# Fitting a helical minibinder to a TfoX/Sxy family protein

The target surface in this tutorial is a patch of aromatic and aliphatic side chains, spread over strands and loops and bordered by positive charges. It belongs to a TfoX/Sxy family protein from Betaproteobacteria, and a 76-residue minibinder covers it with three helices.

Target sequence: MTFVHGLRVRGMFSGYGIFQEDCMFALIIADQLYFKADATTRIAFEAKGLHPFTYAARGKLVEVQYFEAPPEVFDEIDAMRLWVNKALLAAIGARKPKKASLDLTPH

Starting binder sequence: SPKDSLLDLFEEIRDMLKELDPKDPEVKIYRKGFKKYYKAFEKIEDDEDELDDLAPKVYGLFKVVDKKYKKYLANN

Modelled complex:
């Protein structure tokens, strides 16, 4: 993902969050890469037979709008660009204005 | 609702943490993580996208606490 400007990776208890500046658009859980989706972009993931990240709480399965990365992204830069751009659009579209994000430069 | 489902996951973590030794350094770390995520959770009203960003982090905490808890049960 070297083409992503402002790329940051943050550790979690059992994985990693992947950010453009301060906007999370992908994550890694149990060595599986997931991309953020919205109601529109999830159709593309589902059409490829890709599944959302799912967890169990009190015996109920809960789907999260982060979908398995298509395997071709690891071997094809154009595929990686395409699916990362979908994830960024979903993440940016979900972002609500809070305060001016003027200080987005890396430290 | 997505918020209620994530609350259920928090409650499962809390129930396990209550039985673990609070003086254990790992348990102290997990308790700090729980407080941090729960504080963030309380600030989220009905924004599904914010809940979906938080849920994987809480699940990560669940995984490490659950592993510790199951080991505790096997030894007691």
């Amino acid at each position: 993902m070297t083409f992503v400007h402002g790329l940051r990776v943050r550790g979690m208890f059992s994985g990693y969050g992947i950010f453009q500046e301060d906007c999370m658009f992908a994550l890694i859980i149990a060595d599986q890469l997931y991309f953020k989706a919205d109601a529109t972009t999830r159709i593309a993931f589902e059409a490829k037979g890709l599944h959302p990240f799912t967890y169990a709480a009190r015996g109920k399965l809960v789907e999260v709008q982060y979908f398995e990365a298509p395997p071709e992204v690891f071997d094809e830069i154009d595929a990686m660009r395409l699916w990362v751009n979908k994830a960024l659009l979903a993440a940016i579209g979900a972002r609500k204005p809070k305060k001016a994000s003027l200080d987005l430069t890396p430290h | 609702s997505p918020k209620d489902s994530l609350l259920d996951l928090f409650e499962e973590i809390r129930d396990m943490l209550k039985e673990l030794d609070p003086k254990d350094p790992e348990v102290k770390i997990y308790r700090k993580g729980f407080k941090k995520y729960y504080k963030a959770f309380e600030k989220i009203e009905d924004d599904e996208d914010e809940l979906d960003d938080l849920a994987p982090k809480v699940y990560g905490l669940f995984k490490v606490v659950d592993k510790k808890y199951k080991k505790y049960l096997a030894n007691n």

Every structure and binding outcome here comes from computation, with nothing measured. Each mutant is built on the current lead, the best design so far, and compared with it. Its edits carry forward only if it takes over that role.

## The strand surface and its charged border

What happens when the starting binder takes L6F and D53E? Predicted binding is weaker, and the mutant cannot be placed reliably on the target. Binder L6 only grazes target Y55, whereas binder D53 rests against target M24, forms a salt bridge with target K36 and hydrogen-bonds to target Y66. Glutamate keeps the charge but may overreach these partners, although the bulkier ring at position 6 could also be responsible.

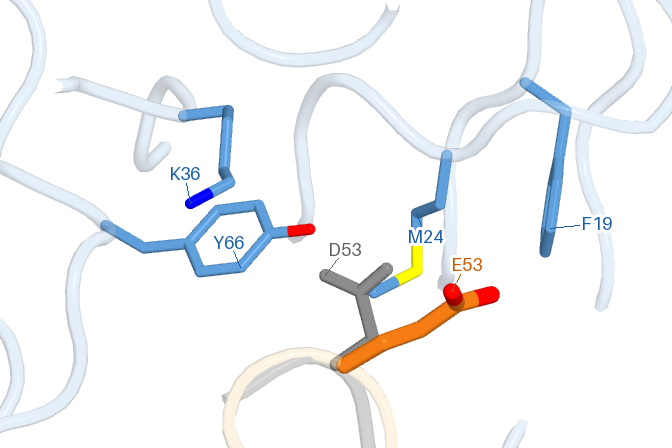
D53E beside target F19, M24, K36 and Y66, with the old side chain gray, the new one orange and target residues blue. The close-ups each come from a single predicted structure, whose polar contacts are dashed; the text goes by what most predictions agree on, which may be fewer bonds.

How does the binder respond to L9F with P56S? The modelled interface deteriorates sharply, leaving no dependable arrangement of the two proteins. In the current lead, L9 leans on target Y55, and P56 lies against target L27 and V64. Serine plausibly offers too little nonpolar surface to those strand residues, while phenylalanine may crowd the tyrosine.

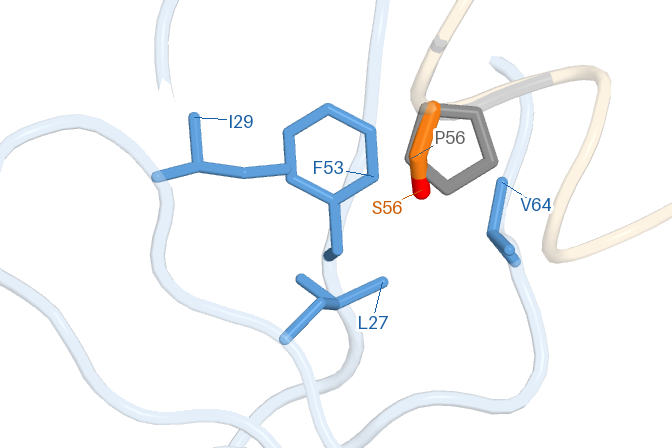
P56S, laid onto the earlier design's pose, with target L27, I29, F53 and V64.

What follows from E11W and D47N, which each remove a negative charge? Predicted binding is about the same. In binder helix 1, W11 lies against target R58 in place of a salt bridge. In a binder loop, N47 gives up the salt bridge to target K96 and finds no steady partner. The backbone hydrogen bond from binder G60 to target S14 also goes. These polar links seem dispensable here, though tryptophan packing may offset their loss.

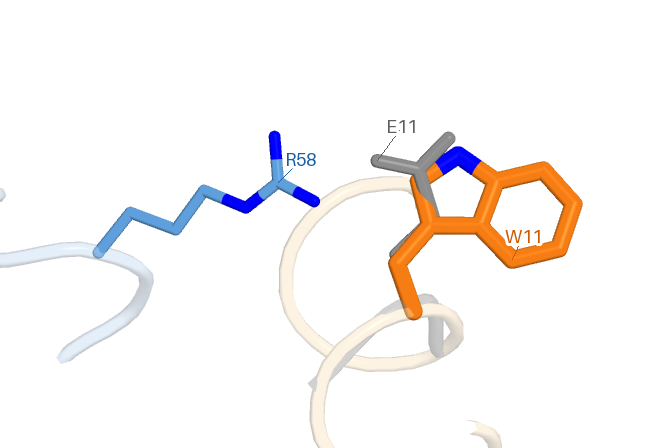
E11W next to target R58.

Does D49S with V64F shift the balance? The modelled interface holds roughly level, so neither edit is kept. Binder position 49 exchanges contact with target A94 for a hydrogen bond to target K36. Farther along helix 3, F64 retains valine's contact with target F13 and also reaches target S14. Touching more of the target does not guarantee a gain.

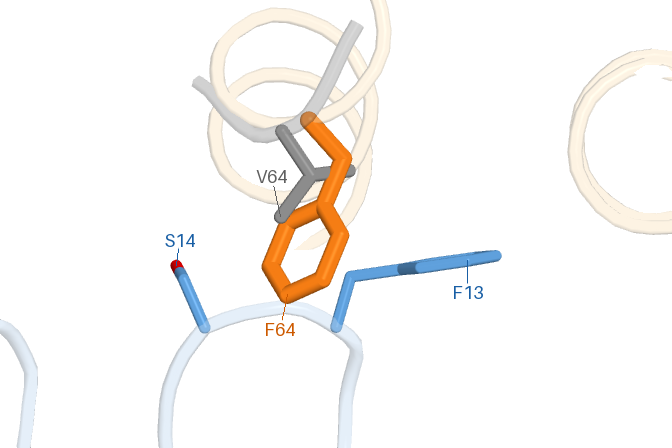
V64F alongside target F13 and S14.

## Aromatic side chains and neighbouring loops

Where do G33N and Y59R take the design? Predicted binding is much weaker, and the mutant's placement is uncertain. Binder Y59 normally sits against target F53 and Y55, rings that may suit another ring better than a flexible, charged arginine. Binder G33 just brushes target F13, so adding a side chain there could also interfere.

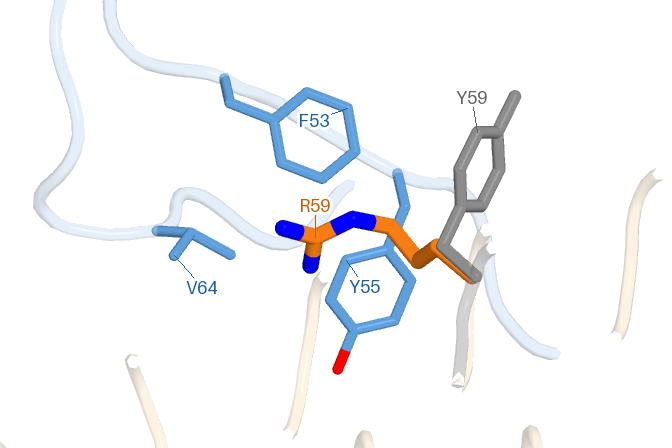
Y59R, superimposed on the earlier design's pose, with target F53, Y55 and V64.

What about L9P together with K57N? The modelled interface deteriorates, with no trustworthy complex to inspect. Beforehand, binder L9 contacts target Y55 and binder K57 contacts target M12. Proline lacks the backbone hydrogen donor that a helix uses and may distort helix 1, while asparagine lacks lysine's long hydrocarbon stem for meeting methionine.

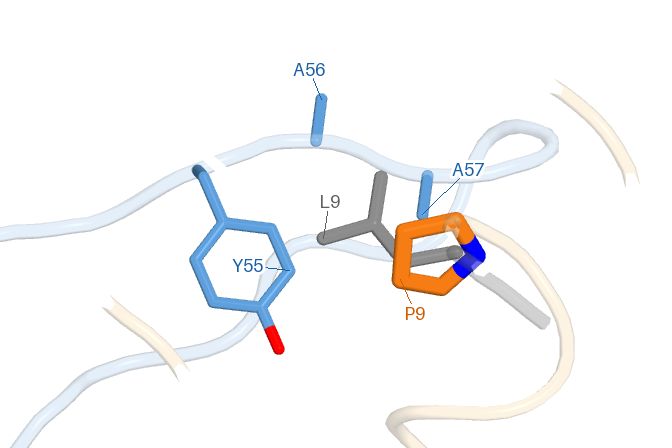
L9P near target Y55, A56 and A57.

How do D47E and P56I fare? Predicted binding is essentially unchanged. Binder I56 keeps proline's contacts with target L27 and V64 and extends to target M12, I29 and F53, while the binder's own I29 meets target F13. However, binder E47 loses the salt bridge to target K96, and binder G60 loses its hydrogen bond to target S14. Gains and losses may cancel, and the starting design remains the current lead.

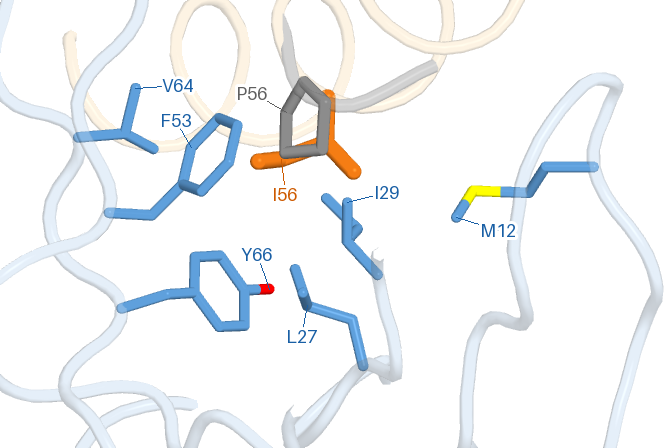
P56I among target M12, L27, I29, F53, V64 and Y66.

What is the effect of pairing E12K with L61Q? This mutant has weaker predicted binding and no well-defined position on the target. Binder E12 lies along target R58 and hydrogen-bonds to its backbone, so lysine would bring like charges together. Binder L61 covers target F13, a job less suited to polar glutamine. Either mismatch could explain the result.

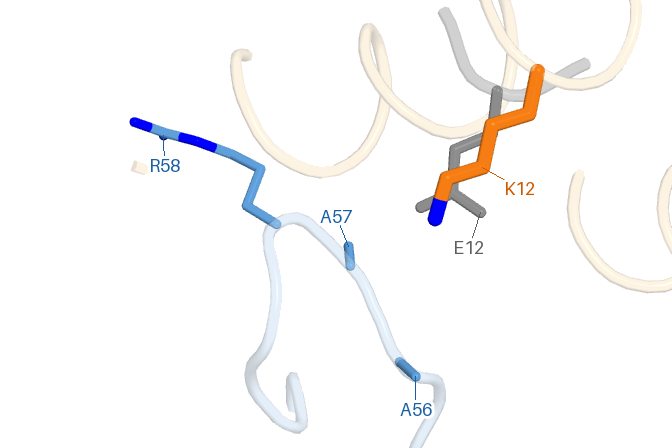
E12K facing target A56, A57 and R58.

## The strand edge, the methionines and the target's tail

What do D52S and K57Y do in helix 3? Predicted binding is much stronger, and this mutant becomes the current lead. Binder S52 preserves the hydrogen bond to the backbone of target Q65 but no longer touches target V64. Where lysine meets only target M12, Y57 also reaches target M24 and L104, the latter in the C-terminal tail.

Elsewhere, binder I29 gains contact with target F13 and binder P56 with target M12, while binder A55 leaves target Y55 and the bond from binder G60 to target S14 disappears. A broad ring joining nonpolar side chains is an attractive explanation, but the serine may share the credit.

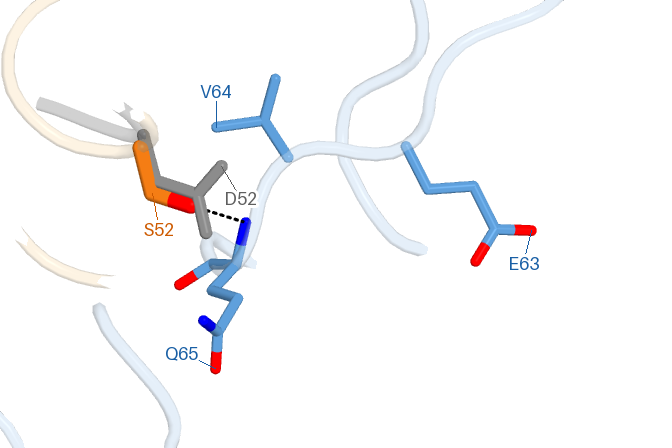
D52S beside target E63, V64 and Q65.

With S52 and Y57 in place, what comes of Y37F and E48Y? The modelled interface deteriorates. Binder F37 still touches target F13 and L104, but without a hydroxyl it loses tyrosine's hydrogen bond to the L104 backbone. Binder Y48 settles against target Q65, which glutamate only skims, and bonds to the backbone of target E63. Binder D53 also slips off target M24. The losses appear to outweigh the additions.

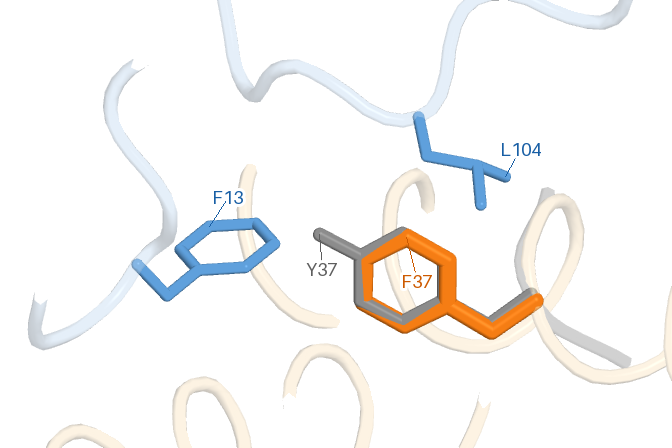
Y37F with target F13 and L104.

And if E48Y is paired with Y57V? Predicted binding becomes far weaker. Binder Y48 again rests on target Q65, while V57 keeps target M12 but falls short of M24 and L104. Binder P56 loses target M12 too, and new contacts from binder A55 to target Y55 and binder K63 to target S14 do not compensate. This supports a large ring at position 57, without isolating its effect.

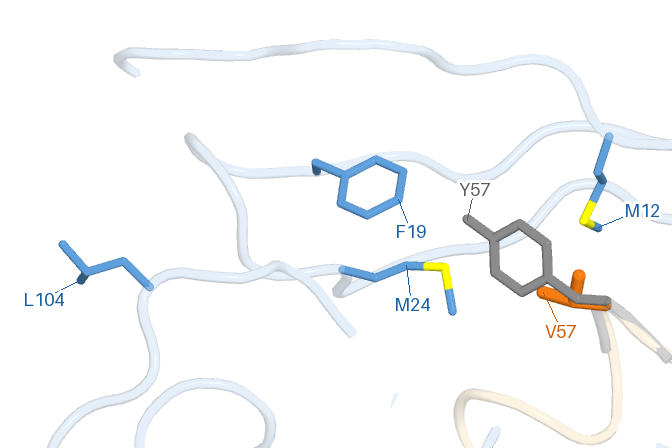
Y57V amid target M12, F19, M24 and L104.

How does A40V combine with D49S? The modelled interface improves, and both edits join the current lead. In binder helix 2, alanine scarcely reaches target L102, whereas the larger valine nestles against it. Binder S49 again trades target A94 for a hydrogen bond to target K36. Since D49S brings no net gain alongside V64F, the valine is a tempting explanation, but the background and partner edit both differ here.

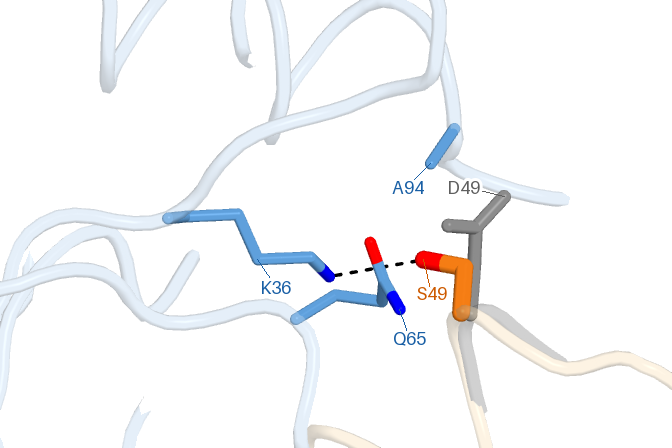
D49S near target K36, Q65 and A94.

## Along binder helices 1 and 3

What do E11I and L61P make of this design? Predicted binding is far weaker, and no reliable binding geometry emerges. Isoleucine cannot form binder E11's salt bridge with target R58, but the earlier E11W mutant loses that bridge at no net cost. Suspicion therefore falls more on P61, which replaces a leucine touching target F13 and may bend helix 3.

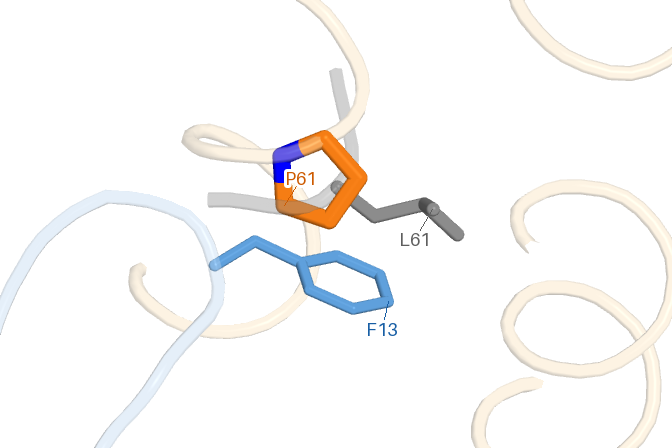
L61P next to target F13.

How does P56I behave in the company of D53L? The modelled interface deteriorates severely. Binder I56 adds target M24 and Y66 to its neighbours. Binder L53 still touches target M24 but forfeits the salt bridge to target K36 and the hydrogen bond to target Y66. Nearby, binder S49 and S52 lose their hydrogen bonds to target K36 and Q65, respectively. Because an earlier mutant tolerates P56I, the broken polar network is the likelier cause.

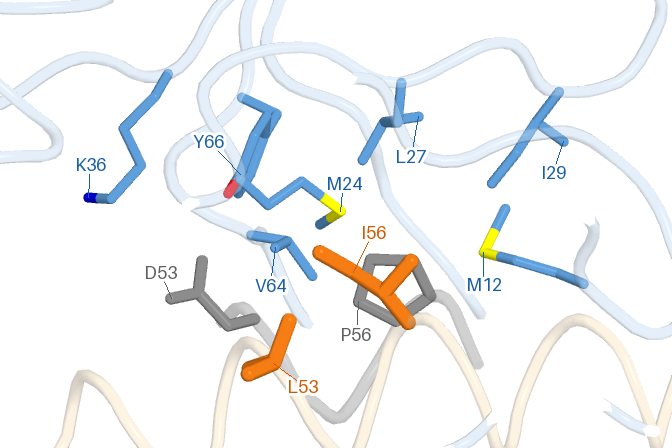
P56I and D53L with target M12, M24, L27, I29, K36, V64 and Y66.

What results from L9M and V64F, both nonpolar exchanges? Much weaker binding is predicted. Binder M9 still meets target Y55, and F64 still meets target F13. Binder E12 loses contact with target A57 and binder Y59 with target I29, hinting at a shifted fit, but the contacts do not explain so large a drop.

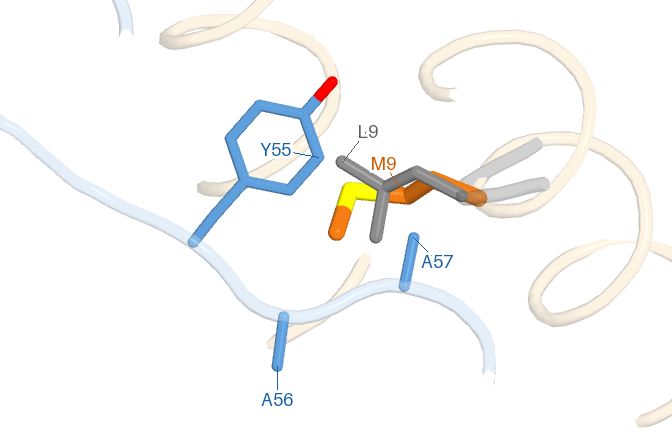
L9M beside target Y55, A56 and A57.

Do L6I and D53N make a difference? Predicted binding is weaker. Binder position 6 stays at the fringe of target Y55. Binder N53 touches target M24 and hydrogen-bonds to target K36 and Y66, but a neutral amide cannot make aspartate's salt bridge. The charge probably matters, even though binder S49 adds a backbone bond to target K36. Binder E12 and Y59 again lose target A57 and I29, which may contribute.

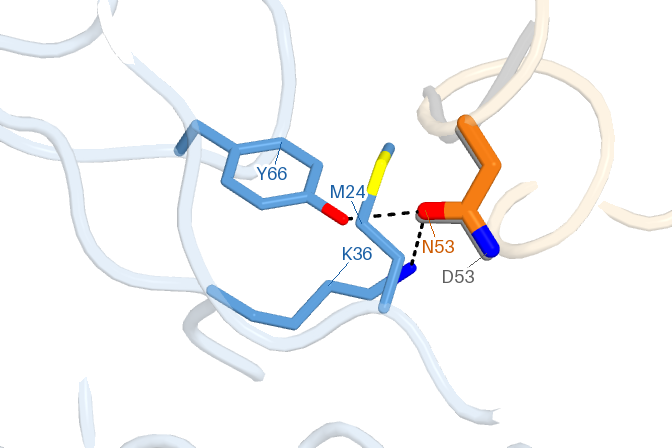
D53N facing target M24, K36 and Y66.

## Around the target's tail and F13 loop

What happens with E50R and L54Y, at two positions that hardly reach the target? The modelled interface deteriorates greatly. Binder R50 now contacts target L102 and Y54 contacts target L104, but the arginine sits near the positive charge of target R95. Binder I29, K36 and E48 also lose their packing against target F13, L104 and Q65, respectively. Repulsion, crowding or both may be at work.

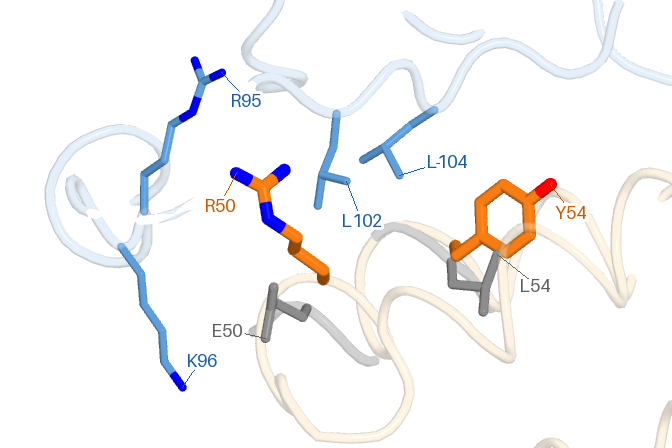
E50R and L54Y with target R95, K96, L102 and L104.

How does the current lead take Y30F and V64P? Its predicted binding weakens. Binder F30 maintains tyrosine's contact with target F13, whereas P64 only skims the ring that valine rests on. Binder G60 regains its bond to target S14, but binder Y59 loses target I29. Thinner cover on target F13 and proline strain in helix 3 are plausible causes.

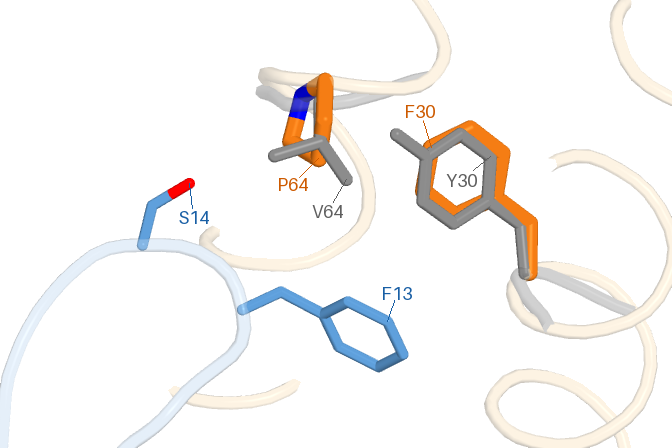
Y30F and V64P around target F13 and S14.

What do the adjacent edits K36L and Y37F bring to helix 2? Predicted binding is much weaker. Binder K36 lies against target L104 and hydrogen-bonds to the backbone of target D103 and T105, whereas L36 makes no lasting contact. Binder F37 keeps target F13 but loses both packing and hydrogen bonding with target L104. Together the edits seem to loosen the hold on the tail, whose exposed backbone suits polar partners.

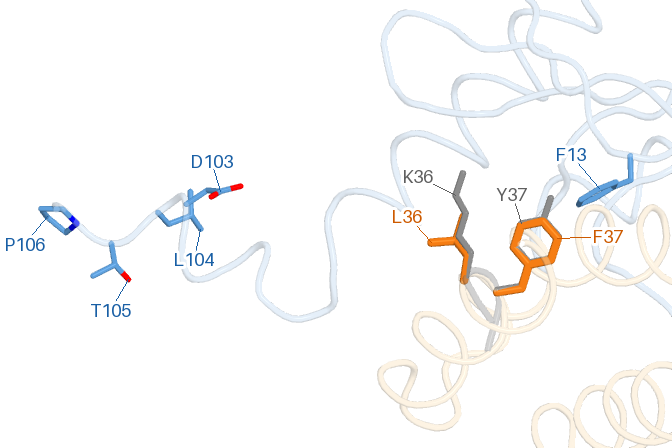
Y37F and K36L beside target F13, D103, L104, T105 and P106.

## The interface as a whole

The best design overall carries A40V, D49S, D52S and K57Y. Its predicted binding is much stronger than that of the starting binder, and its interface is modelled with confidence.

Final binder sequence: SPKDSLLDLFEEIRDMLKELDPKDPEVKIYRKGFKKYYKVFEKIEDDESELSDLAPYVYGLFKVVDKKYKKYLANN

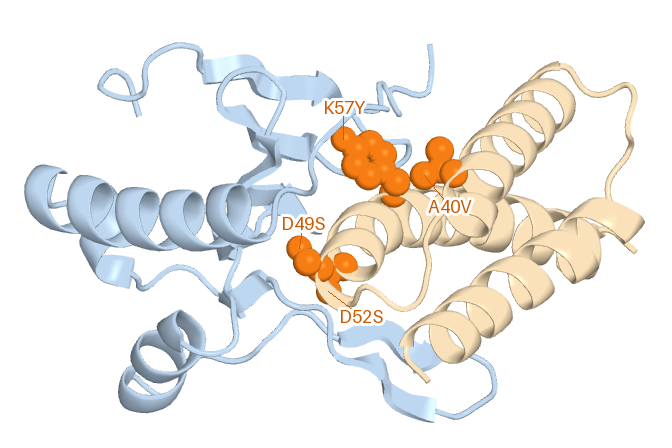
The whole final complex, with the target pale blue, the binder pale orange and side chains that differ from the start as orange spheres.

Because the edits come in pairs, preferences at single positions are inferences. At the nonpolar centre, the predictions favor a large aromatic at binder position 57, spanning target M12, M24 and L104, and another at 59, against target F53 and Y55. They favor nonpolar packing at binder position 56, leucine at 9 against target Y55, and valine at 40 against target L102. Binder I29, Y30, Y37, L61 and V64 together surround target F13.

Around that centre, the predictions favor specific polar groups. Aspartate at binder position 53 engages target K36 and Y66, and every mutant that replaces it fares worse. Serines at binder positions 49 and 52 bond to target K36 and Q65, while binder K36 and Y37 hold the backbone of the tail and binder E12 that of target R58. The outer salt bridges from binder positions 11 and 47 look more negotiable.

The predictions disfavor new prolines within the helices, positive charges near target R58 or R95, polar replacements on the nonpolar patch, and extra packing bought at the expense of the bonds to target K36 or the tail.